# Designing a minibinder for a Gaiella hydrolase

Our target is an SGNH/GDSL hydrolase family protein from Gaiella sp.

Target sequence: MVALGRSEPLWLALGDSTAQGIGASAFDRGWVGQLHGLMVADGREWRVVNLSQSGGRVRDVIGDQLPLARRLALEPALITVAVGANDLRPNRRDDLAADLETLTAVLPAGTVLGTIPGRPKTVAPFNELVRAWASRLDLRVAETGGAIIPPWRGKLAADWFHPNDVGYAMWARAFADALDMP

Starting binder sequence: MIENIFLFKAKDEKEMVEVIKKALKEYKEIQEGDYIVVDDSIFEVKKDKDGKLKAVFVRKLDD

Co-folded model of the target and the binder:
């Protein structure tokens, strides 16, 4: 039975395979699980509902995940979004800026939006837009796009694409910082 | 408590079965108590007597 725990505040986690913790050693070693652990250590138990999709794009958050949350009658006190890496393929990039504009316009104020990981020259223009729109729309920004610093060895999974546990700890810290957590 | 809901799409019922089987085999993050949603169908992930994961139909989503 989905979304029935109403005693704790609800955290809705949206995005792609990174929010699912793909690349981590266990489900709770992805950034969502690690951030949840930090919240519990800070004295807050959150109920987390994770609607992220493997291969998810910005438009999937808009068109699938947010509508599903509504159809499930979820009333989140916190929303986190980590998405955009799957939009960086050359045949998808032309739509990315418009999709990010739509996403930021539909997210509730206070939502924490992660910056897009990727090659610096590739992601910088999009992440500048993310920061500018987030500032205007009262969204928080987690600097996940720069959180895993070189050298990459020991921070990425065997596929050299997804973070491993160490890389995800850095993402969890970026979200925690955006939430002003110690 | 973390409740993961793994979303998928399928063009028909045959693909739905294949998508669920692949997800349970390949996604180490899926565990007992999680949910799989394929289009409008919700499945709960449970363990059988051998400890293997299976998806059990719960309900269709409302409009």

Every structure and binding effect we discuss is a computed prediction, not a measurement.

## 1. Binder position 7

With isoleucine in place of Leu7, the complex is predicted to be far more stable. Leucine, on the binder's first strand, rests against the target's Gln53 and Leu68. Isoleucine keeps both and adds target Leu51, while binder Ile2 and Asn4 pick up target Phe27. Branching at the beta carbon suits a strand, and probably fits this largely hydrophobic patch better. This mutant becomes the parent sequence, our basis for comparison.

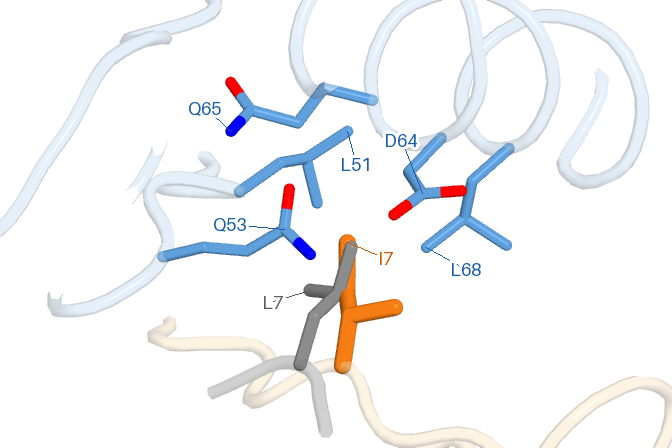
Isoleucine in place of Leu7, near target Leu51, Gln53 and Leu68, with the old side chain gray, the new one orange and target residues blue. Only one of the repeated predictions is pictured each time, with dashes for its possible hydrogen bonds; a bond that most other predictions lack is treated as absent in the text.

## 2. Binder position 4

Put alanine in place of Asn4, and predicted affinity roughly matches the parent sequence. On the same strand, asparagine touches target Phe27 and hydrogen-bonds to target Asn50, which alanine only brushes. Binder Asp62 also loses its backbone bond to target Arg71. Apparently the asparagine's contacts contribute little, but with nothing gained we keep Asn4.

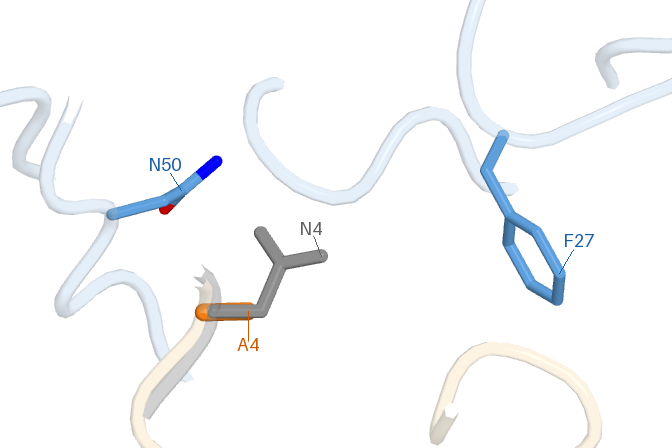
Alanine in place of Asn4, with target Phe27 and Asn50.

## 3. Binder position 29

In this model, glutamine in place of Glu29 appears to leave the binder better at binding the target. The glutamate sits in a loop against target Ile22. Glutamine, similar in size but neutral and able to donate hydrogen bonds, bonds to target Gln20, which may explain the gain. The backbone of binder Met1 also finds target His36. We carry Gln29 forward in the parent sequence.

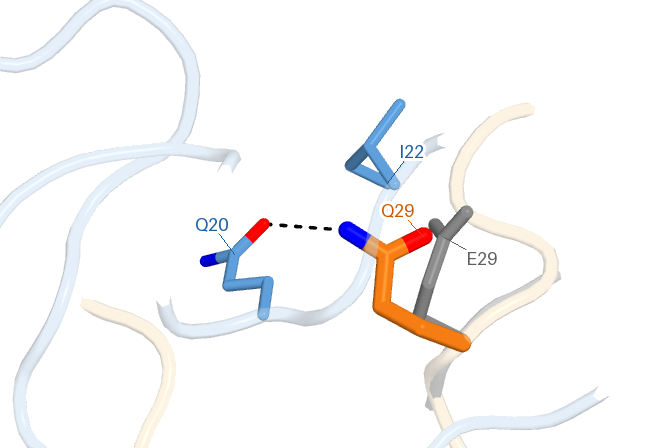
Glutamine in place of Glu29, with target Gln20 and Ile22.

## 4. Binder position 3

The predicted effect of serine in place of Glu3 is weaker binding. Here the binder's first strand pairs with a target strand, through backbone hydrogen bonds to Val48 and Asn50. Serine preserves that pairing but loses the salt bridge to target Arg47. It also favors strands only modestly, so we cannot assume that charge explains the drop. Glu3 stays.

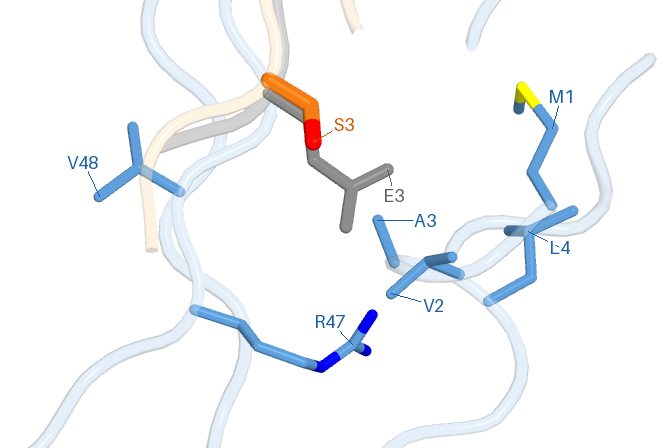
Serine in place of Glu3, near target Arg47 and Val48.

## 5. Binder position 7

By the model's reckoning, the mutant with phenylalanine in place of Ile7 is a far weaker binder than the parent sequence. Isoleucine here lies against target Gln53, Gln65 and Leu68. The ring trades Gln65 for Asp64, binder Val37 loses target Leu68, and binder Gln29 shifts away from target Gln20. A broad, flat side chain seems to fit poorly, however hydrophobic it is. We keep isoleucine.

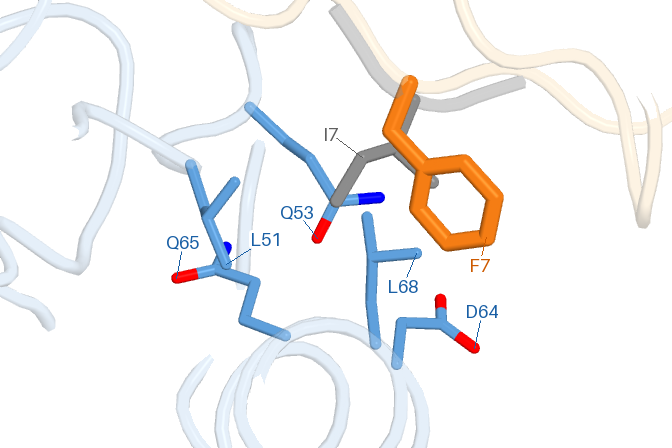
Phenylalanine in place of Ile7, with target Gln53, Asp64, Gln65 and Leu68.

## 6. Binder position 5

Assuming the binder acquires leucine in place of Ile5, we expect a less stable complex. Isoleucine, in the paired strand, covers target Val49 and Leu51. Leucine keeps Leu51 and the backbone bond to target Asn50, but lets go of Val49. Binder Ile7 and Val37 also lose target Gln65 and Leu68, respectively. Moving the branch one carbon outward probably spoils the fit, and Ile5 stays.

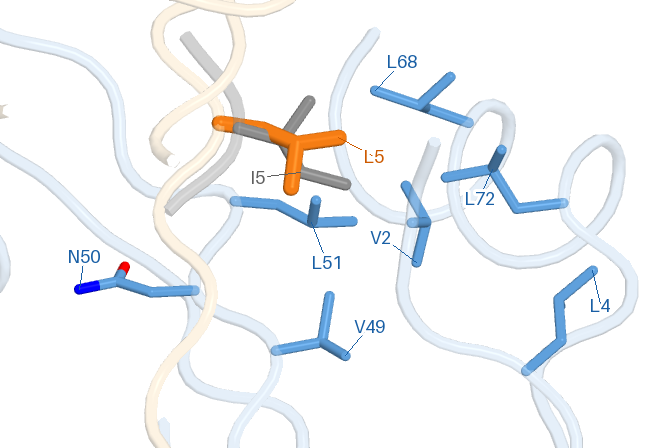
Leucine in place of Ile5, with target Val49, Asn50 and Leu51.

## 7. Binder position 40

With glutamine in place of Asp40, the modelled complex is less stable. This loop aspartate forms a salt bridge with Arg71 on a target helix. Glutamine finds no lasting partner, and binder Leu61 loses touch with that arginine too. The negative charge plausibly holds Arg71 where the leucine can meet it. We retain Asp40.

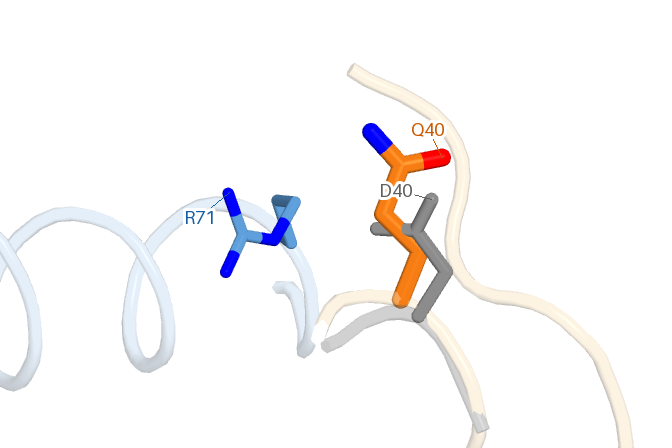
Glutamine in place of Asp40, with target Arg71.

## 8. Binder position 7

Put histidine in place of Ile7, and predicted affinity falls far below the parent sequence. Histidine keeps the contacts with target Gln53, Gln65 and Leu68, and adds hydrogen bonds to Gln53 and the backbone of Leu51. So a richer set of contacts can mislead us. Burying a polar ring probably costs more than those bonds repay, and its flat shape may fit badly. Ile7 remains.

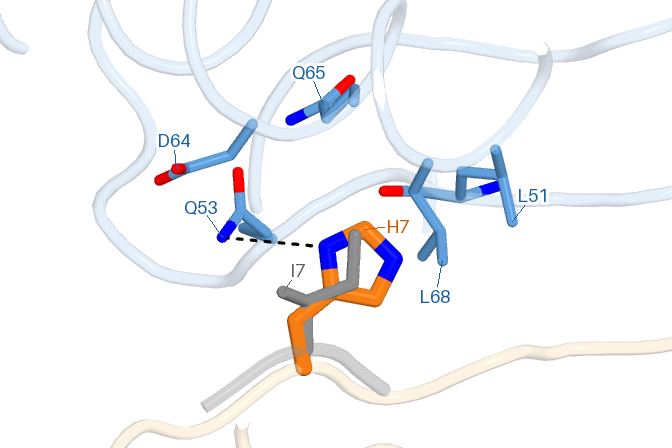
Histidine in place of Ile7, with target Leu51, Gln53, Gln65 and Leu68.

## 9. Binder position 5

In this model, methionine in place of Ile5 appears to leave the binder much worse at binding. It preserves the contacts with target Val49, Asn50 and Leu51 and even reaches Leu72, although binder Ile7 loses target Gln65. Methionine is flexible and, like leucine, lacks a beta branch. I infer that isoleucine's compact, stiff shape matters more than reach. We keep it.

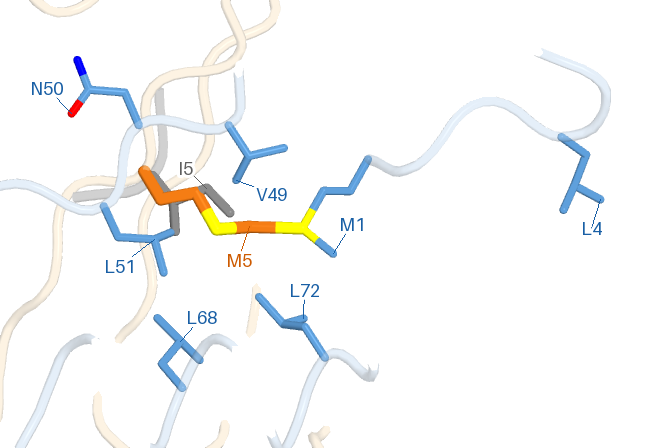
Methionine in place of Ile5, with target Val49, Leu51 and Leu72.

## 10. Binder position 29

The expected effect of tyrosine in place of Gln29 is that binding gets neither stronger nor weaker. The hydrogen bond to target Gln20 goes. Instead, tyrosine spreads across target Gln20, Gly21, Ile22, Ala26 and Phe27, and bonds to the backbone of Gly21 and Ala24. These look like comparable ways for a neutral side chain to engage this surface. The parent sequence keeps glutamine.

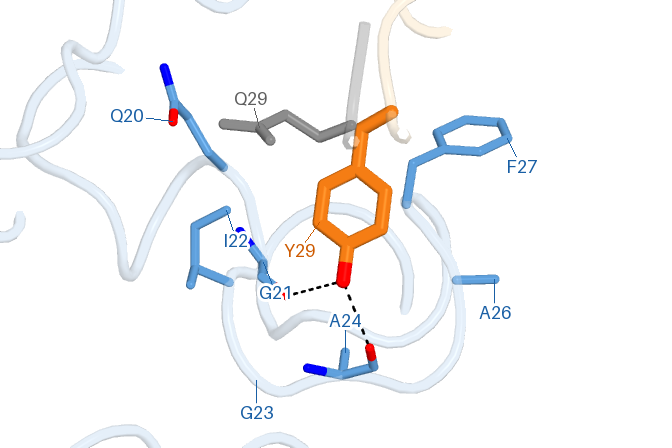
Tyrosine in place of Gln29, with target Gln20, Gly21, Ile22, Ala24, Ala26 and Phe27.

## 11. Binder position 61

By the model's reckoning, the mutant with alanine in place of Leu61 binds far more weakly than the parent sequence. From the loop at the binder's tail, leucine leans on Arg71 and Leu72 of the target helix. Alanine reaches only Arg71. Losing the hydrophobic cover over Leu72 is the likeliest cause, so Leu61 stays.

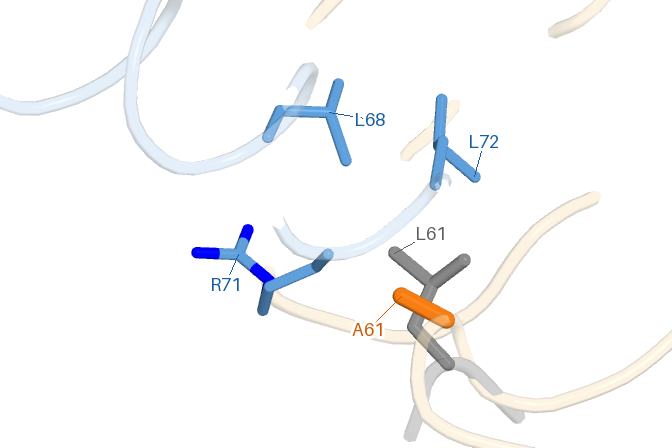
Alanine in place of Leu61, with target Leu68, Arg71 and Leu72.

## 12. Binder position 42

Assuming the binder acquires arginine in place of Ile42, the complex is expected to be far less stable. Either side chain, on the third strand, only grazes target Leu72. But around the substitution, binder Leu61 loses Leu72 and binder Ile7 loses target Gln65. Perhaps isoleucine supports the neighboring hydrophobic side chains in a way that a long, charged residue cannot. We keep Ile42.

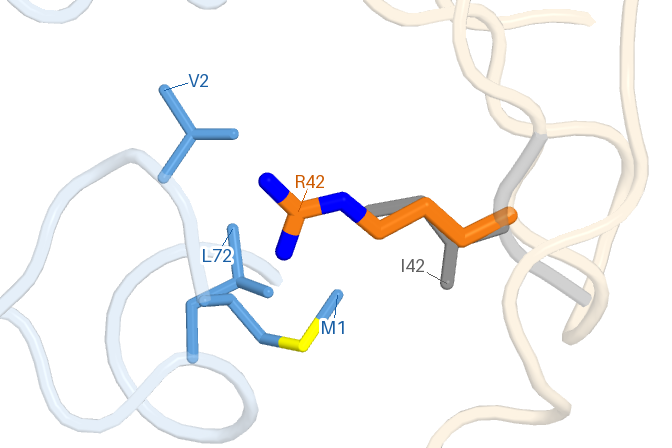
Arginine in place of Ile42, with target Met1, Val2 and Leu72.

## 13. Binder position 62

With tryptophan in place of Asp62, the complex is predicted to be less stable. This tail residue hydrogen-bonds to target Arg71 through its backbone, whereas tryptophan makes no persistent contact. That bond also disappeared with alanine at position 4, at no evident cost, so it is an incomplete explanation. Losing negative charge near the arginine may matter too. Asp62 stays.

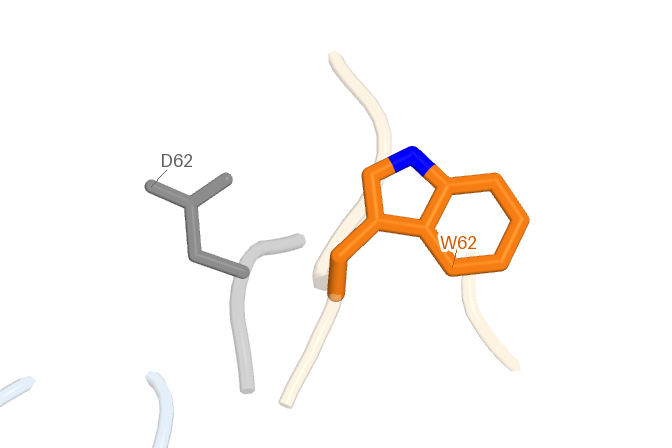
Tryptophan in place of Asp62, with no target residue close enough to draw.

## 14. Binder position 29

Put threonine in place of Gln29, and predicted affinity drops relative to the parent sequence. Glutamine's hydrogen bond to target Gln20 gives way to faint contact with Gln20, Ile22 and Phe27. Threonine is neutral and polar, but it seems too short to keep that bond or replace it as tyrosine does. Glutamine remains.

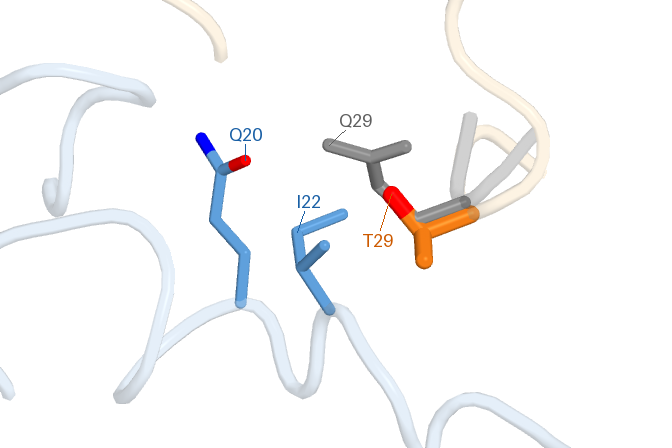
Threonine in place of Gln29, with target Gln20 and Ile22.

## 15. Binder position 42

In this model, valine in place of Ile42 appears to leave the binder worse at binding. Where isoleucine skims target Leu72, valine skims target Met1, and binder Leu61 again loses Leu72. Both substitutions here break that contact, which suggests that Ile42 helps position Leu61 and that even one carbon less matters. We retain isoleucine.

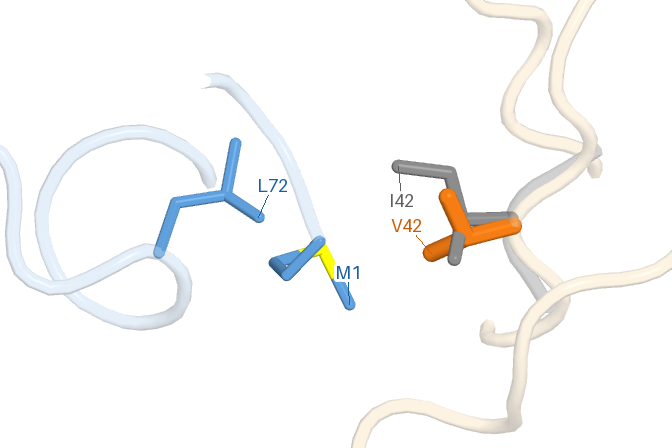
Valine in place of Ile42, with target Met1 and Leu72.

## 16. Binder position 33

The predicted effect of tryptophan in place of Gly33 is stronger binding. Neither residue, on the second strand, stays in contact with the target. Binder Met1 even loses its bond to target His36, and binder Asn4 its bond to target Asn50. The contacts do not explain this gain, though replacing a flexible glycine might steady the strand. Trp33 joins the parent sequence.

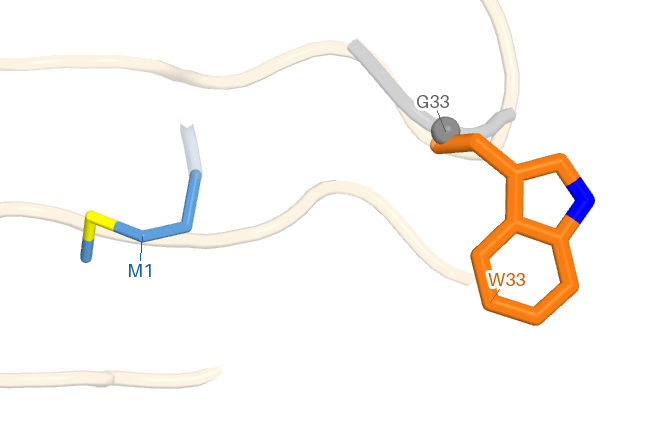
Tryptophan in place of Gly33, with target Met1.

## 17. Binder position 3

By the model's reckoning, the mutant with threonine in place of Glu3 is about as good a binder as the parent sequence. It keeps the backbone pairing but loses the salt bridge to target Arg47 and contact with target Val49, while binder Gln31 gains target Phe27. So the salt bridge looks dispensable. Threonine's preference for strands may compensate where serine could not, although the parent sequence has changed since that test. Glu3 stays.

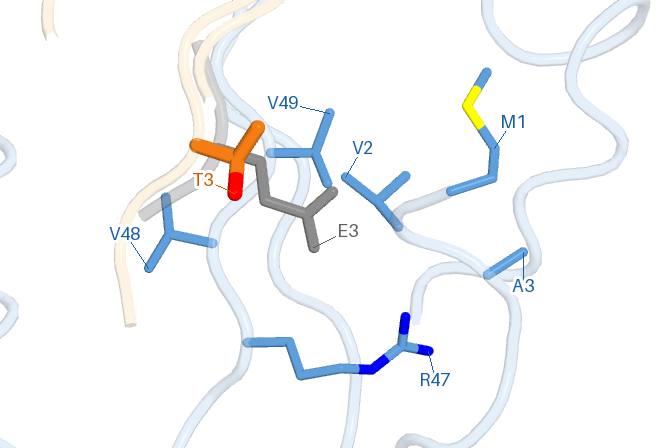
Threonine in place of Glu3, with target Arg47, Val48 and Val49.

## 18. Binder position 29

Assuming the binder acquires lysine in place of Gln29, we expect a far less stable complex. In this parent sequence, glutamine bonds to target Gln20 and touches Ile22 and Phe27. Lysine retains only Ile22, and binder Phe6, Ile7 and Tyr27 lose target Gln20, Gln65 and Ser54, respectively. With glutamate also trailing glutamine, charge of either sign seems unwelcome here. We keep Gln29.

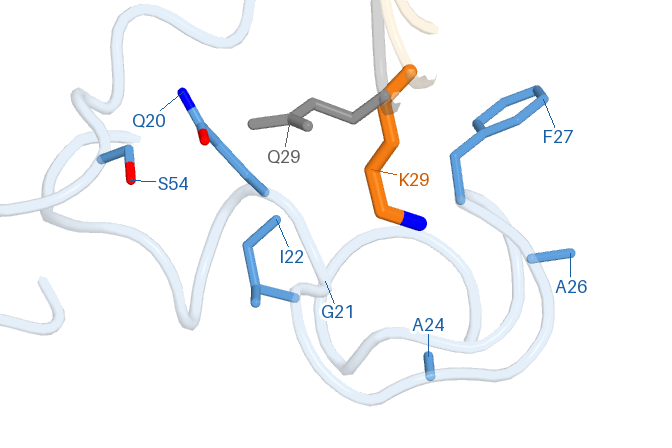
Lysine in place of Gln29, with target Gln20, Ile22, Phe27 and Ser54.

## What this target wants

The best design carries isoleucine in place of Leu7, glutamine in place of Glu29 and tryptophan in place of Gly33. It is predicted to bind far better than the starting binder, and its interface is modelled with confidence.

Final binder sequence: MIENIFIFKAKDEKEMVEVIKKALKEYKQIQEWDYIVVDDSIFEVKKDKDGKLKAVFVRKLDD

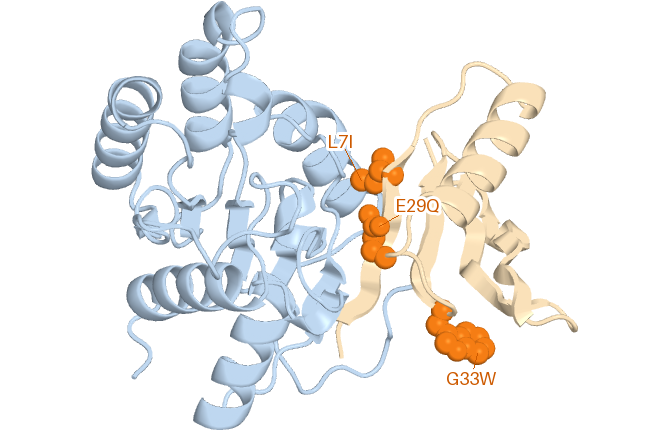
The final complex, with the target pale blue, the binder pale orange and the side chains that differ from the start as orange spheres.

The predictions favor a first strand that pairs with the backbone of target Val48 and Asn50, with isoleucine at binder position 5 against target Val49 and Leu51, and at position 7 against target Leu51, Gln53, Gln65 and Leu68. On that strand, position 3 accepts glutamate or threonine, and position 4 tolerates alanine.

Along the target helix, they favor binder Leu61 over target Leu72, apparently supported by binder Ile42, and aspartates at binder positions 40 and 62 near target Arg71. Position 29 does best with a neutral side chain long enough to engage the surface around target Gln20, such as glutamine or tyrosine. Tryptophan at 33 is preferred to glycine, for reasons that remain unclear.

The same predictions tell us to avoid leucine or methionine at 5, leucine or rings at 7, serine at 3, charged or short residues at 29, arginine at 42, and trimming the side chains at 42 or 61. Above all, they favor a well-fitting shape over simply adding contacts.